A leucine on one strand of RuvA, a subunit of the Holliday junction branch migration complex, marked this site: side chains from strands and helices of a 64-residue minibinder gathered around it. All structures and effects described here were computed, not measured by experiment.

Target sequence: MPCEEPALCEGRRKVIAHLNGLVRRAGPDFVVVDVGGAGYMVSVATYTRQSLPPPGGEVELHIHTHVREDQLSLYGFGSVEELELFEQLIQVDGVGPKVGLNILSAASLEVLKRAIMSEDAAPIRRASGVGPRTAAKVIIELKPRLDAVAALEVVPRAAAVAGDGAVPRAVESALRNLGYSSQEARTGIESVDWKVSPSTQEALATALKALGRK

Starting binder: PEVDIELPGGESFYIYADSLPDLYEHVEAQLRFLEARGPGESARVQRVFRRELRRLRRRMEAAQ

That leucine was target Leu72. The binder's second strand lay along target Gly39 to Met41, and its loops reached the acidic turn at target Glu69 and Asp70. Every swap was made in the binder, on the current lead.

Round 1. Predicted binding after Phe49→Leu deteriorated, and the start remained the lead. Phe49, in the second helix, had rested against target Leu72. The variant could not be placed reliably, so a poorer fit for leucine was only an inference.

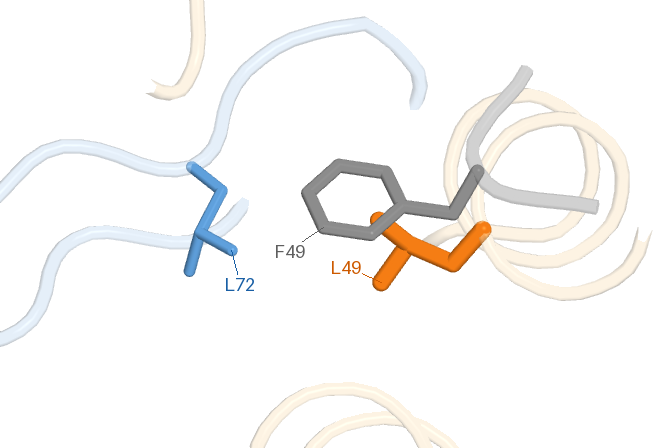
Phe49→Leu beside target Leu72, with the old side chain gray, the new one orange and the target blue. In every panel, a dashed line is a polar contact in that particular model; the discussion ignores those that don't recur across predictions.

Round 2. Logged Phe13→Val. Predicted affinity: worsened; swap dropped. From the second strand, the ring had covered target Leu72 and Leu74. The variant's position was uncertain, but valine was probably too short to span that hydrophobic patch.

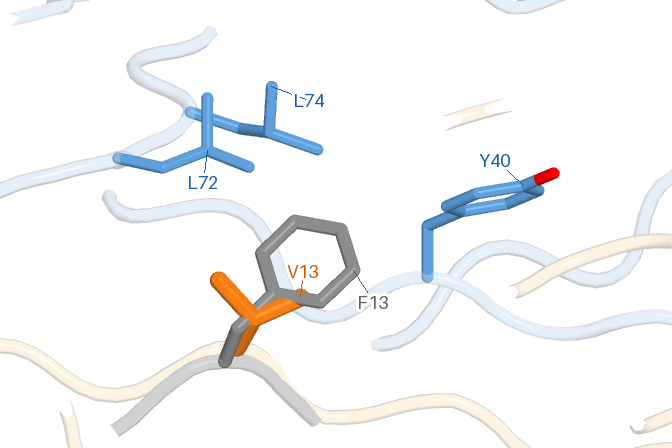
Phe13→Val laid onto the earlier pose, with target Tyr40, Leu72 and Leu74.

Round 3. In the Glu11→Tyr + Ala17→His variant, modelled binding was weaker than in the current lead, and neither swap was kept. On the second strand, Glu11 had hydrogen-bonded to target Gln71 and Ser73, while Ala17 grazed target Gly37 and Ala38. No dependable arrangement emerged. Lost hydrogen bonds, crowding or both could have been responsible.

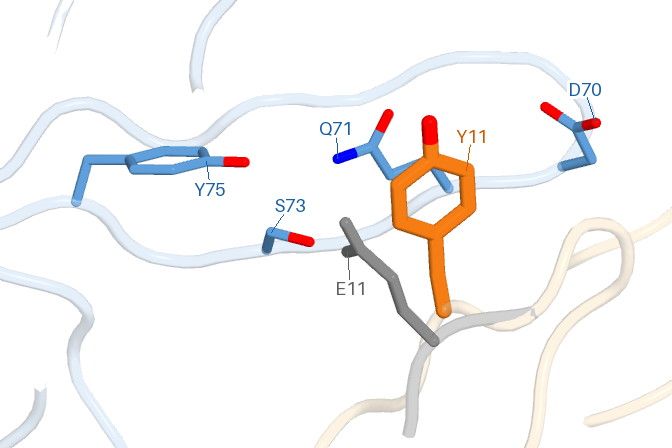
Glu11→Tyr with target Asp70, Gln71, Ser73 and Tyr75.

Round 4. Predicted binding after Tyr16→Trp improved, giving a new lead. This second-strand position lost its hydrogen bonds to target Arg24 and Asp34 but still lay against both. It traded contact with target Val32 for Gly37 and kept its backbone hydrogen bond to target Gly39. The broader ring apparently offered more than the hydroxyl had.

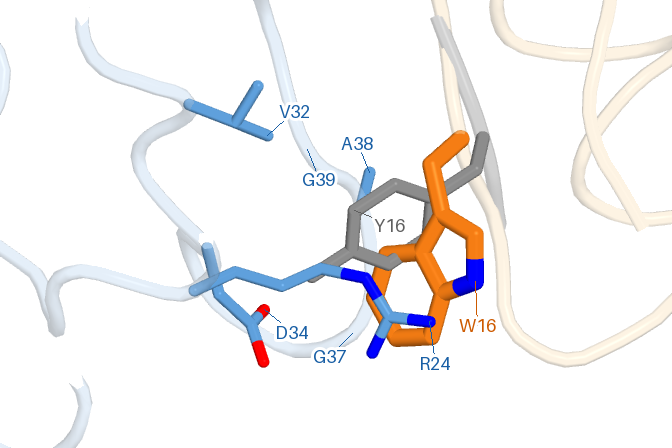
Tyr16→Trp with target Arg24, Val32, Asp34 and Gly37 to Gly39.

Round 5. Logged Leu7→Thr. Computed affinity: much worse; swap discarded. Leu7, in the first strand, had nestled against target Gln71 and Leu72. The variant found no clear placement, suggesting that a short polar side chain could not replace this hydrophobic cover.

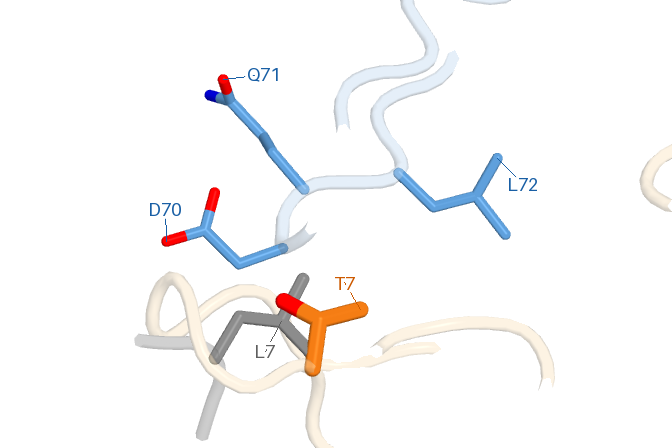
Leu7→Thr with target Asp70, Gln71 and Leu72.

Round 6. In the Phe33→Ala variant, predicted binding was stronger, and it became the current lead. The ring, on the first helix, had touched target Thr65. Alanine met target Val15 instead, and binder Gln30 gained contact with target Ile16. Removing bulk may have let the helix settle more comfortably.

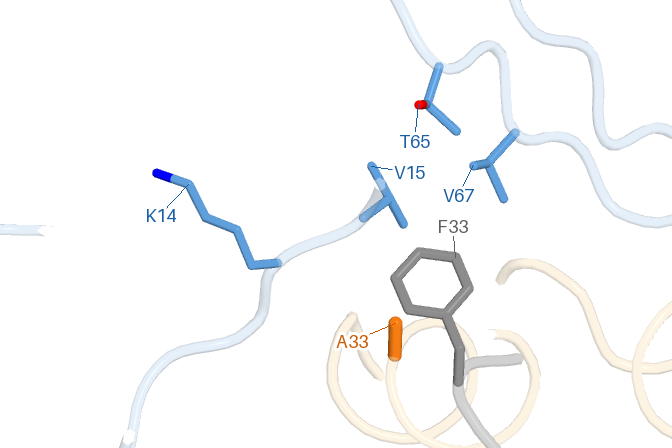
Phe33→Ala with target Lys14, Val15, Thr65 and Val67.

Round 7. Modelled binding after Ala17→Val + Ser42→Lys deteriorated sharply, and the lead stood. Ala17 had only brushed target Gly37 and Ala38, as the binder's loop residue Ser42 had target Val67 to Glu69. With no trustworthy pose, crowding by the branched valine was plausible but inseparable from any effect of the lysine.

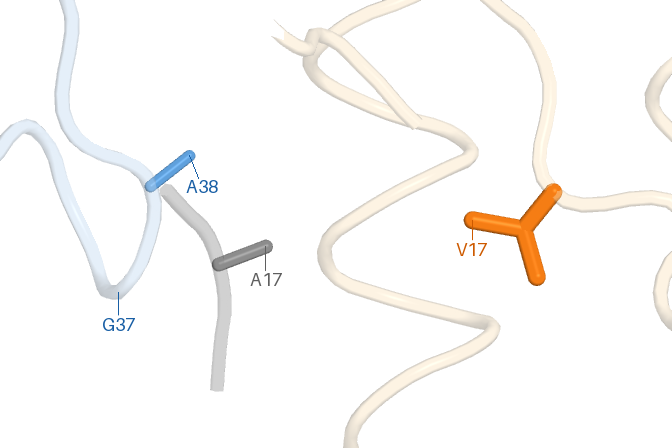
Ala17→Val laid onto the earlier pose, with target Gly37 and Ala38.

Round 8. Logged Glu11→Trp + His26→Val. Expected affinity: much worse; both dropped. Glu11 had hydrogen-bonded to target Gln71 and Ser73. His26, on the first helix, had leaned on target Ala38 and Tyr40, hydrogen-bonding to the latter. The variant's placement was unresolved, and losing either polar side chain might have been costly.

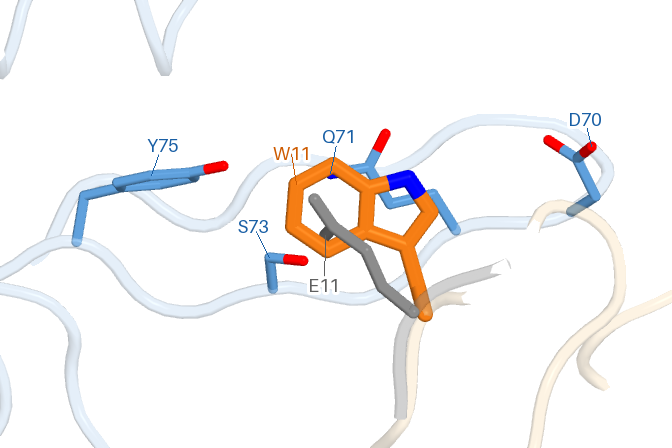
Glu11→Trp with target Asp70, Gln71, Ser73 and Tyr75.

Round 9. In the Glu41→Lys variant, computed binding was weaker than in the current lead, which was retained. This loop position kept its backbone hydrogen bond to target Glu69, and lysine gained no salt bridge to the acidic turn. The contacts did not explain the decline.

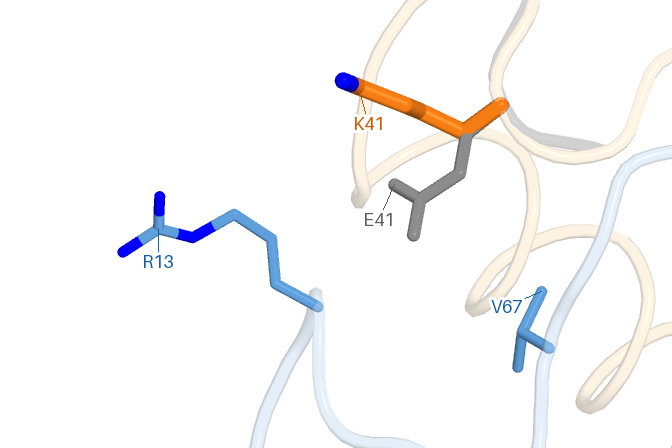
Glu41→Lys with target Arg13 and Val67.

Round 10. Predicted binding after Asp22→Arg improved greatly, and the swap was carried forward. Asp22, on the first helix, had lacked a steady partner, whereas arginine hydrogen-bonded to the backbone of target Gly36. Binder Phe13 and Gln30 both gained contact with target Tyr40, although binder Trp16 lost its packing against target Gly39. A long hydrogen-bond donor probably suited the exposed backbone of this glycine-rich turn.

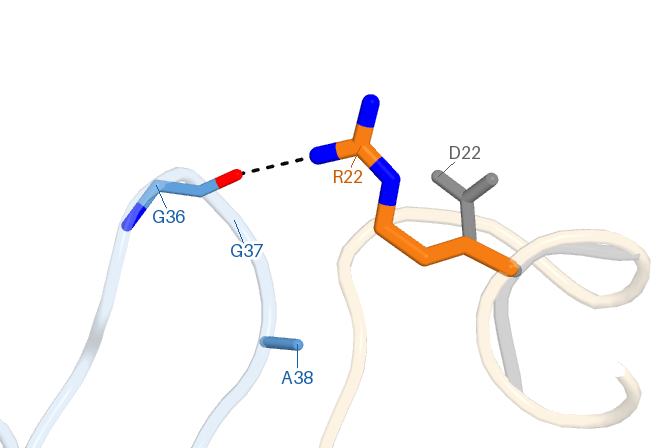
Asp22→Arg with target Gly36, Gly37 and Ala38.

Round 11. Logged Phe13→Leu. Predicted affinity: much worse; lead unchanged. The ring had bridged target Tyr40, Leu72 and Leu74, and without it the binder could not be positioned with confidence. Since valine had also fared worse, hydrophobicity alone seemed insufficient without the ring's size and flatness.

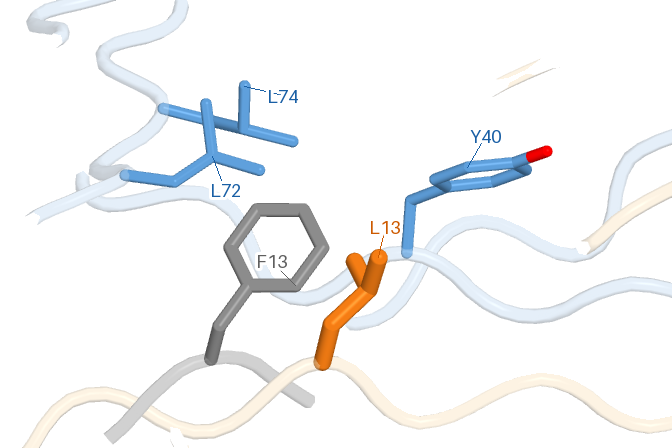
Phe13→Leu with target Tyr40, Leu72 and Leu74.

Round 12. In the Arg44→His variant, modelled binding was about as strong as in the current lead, which stayed. On the second helix, histidine kept the backbone hydrogen bond to target Glu69 and still touched target Asp70. A side-chain hydrogen bond to that glutamate replaced the salt bridge to the aspartate, perhaps an even trade.

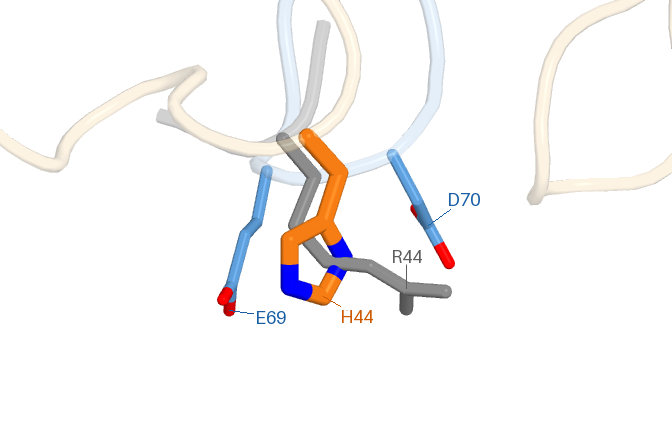
Arg44→His with target Glu69 and Asp70.

Round 13. Predicted binding after Gly9→Ser remained comparable, and glycine was kept. In the loop between the binder's strands, serine preserved the backbone hydrogen bond to target Asp70, bonded to that backbone through its hydroxyl, and touched target Asp70 and Gln71. Binder Arg44 lost its salt bridge, possibly cancelling the gains.

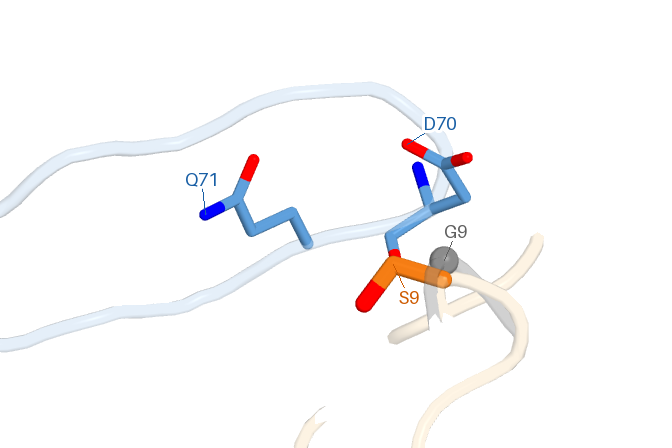
Gly9→Ser with target Asp70 and Gln71.

Round 14. Logged Ala17→Ile. Computed affinity: much worse; swap set aside. Alanine had sat against target Ala38, and the variant had no settled pose. Made alone, this swap suggested little room at the position, consistent with the paired histidine and valine variants.

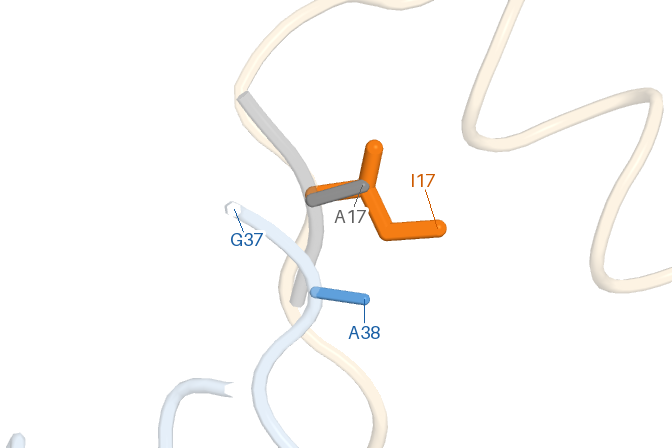
Ala17→Ile with target Gly37 and Ala38.

Round 15. In the Glu25→Arg + Phe49→Met variant, predicted binding was stronger, and both swaps joined the current lead. Position 25, on the first helix, had no lasting target contact before or after. Methionine kept the contact with target Leu72, and binder Arg22 newly touched target Gly37. Flexible methionine may have fitted where leucine had not, or the charge reversal may have helped; neither was tested alone.

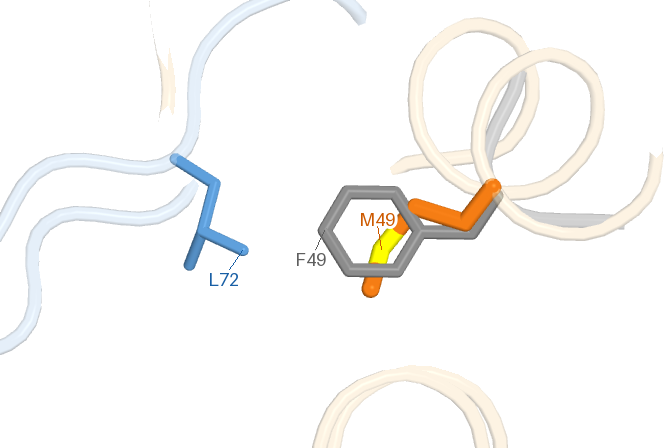
Phe49→Met with target Leu72.

Round 16. Expected binding after Ala36→Asp remained comparable, and the swap was not adopted. On the first helix, alanine had scarcely reached target Arg13. Aspartate hydrogen-bonded to that residue's backbone, and binder Ala33 also gained contact with the arginine. The cost of stripping water from a carboxylate may have offset these additions.

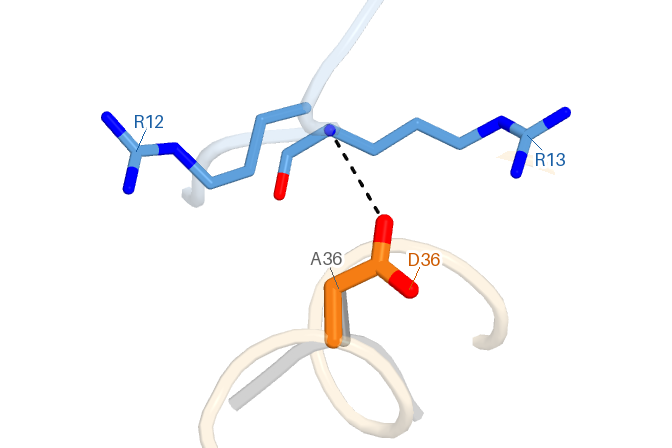
Ala36→Asp with target Arg12 and Arg13.

The best design was the lead from round 15, carrying Tyr16→Trp + Asp22→Arg + Glu25→Arg + Phe33→Ala + Phe49→Met. Its predicted binding was far better than the start's, and its interface was modelled with confidence.

Final binder: PEVDIELPGGESFYIWADSLPRLYRHVEAQLRALEARGPGESARVQRVMRRELRRLRRRMEAAQ

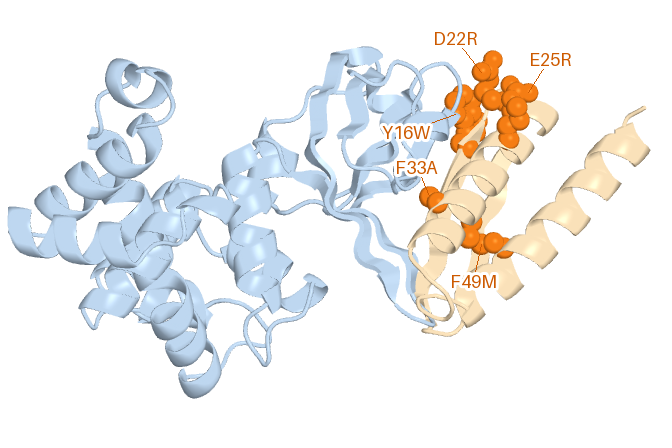
The final complex, with the target pale blue, the binder pale orange and side chains that differ from the start as orange spheres.

Taken together, the predictions favored hydrophobic cover around target Leu72: leucine at binder position 7, phenylalanine at 13 reaching on to target Tyr40 and Leu74, and methionine or phenylalanine at 49. Along target Gly36 to Met41, they favored backbone pairing with the second strand, a broad tryptophan at binder position 16, a small alanine at 17 and an arginine at 22 reaching the target backbone. Alanine was preferred to phenylalanine at 33. Binder Glu11 and His26 supplied hydrogen bonds that looked worth keeping, though neither was changed alone.

At the acidic turn, backbone hydrogen bonds persisted through the swaps at binder positions 9 and 44, and new polar contacts there or at 36 brought no predicted gain. The changes to avoid, by these predictions, were a short polar residue at 7, loss of the ring at 13, added bulk at 17, lysine at 41 and leucine at 49.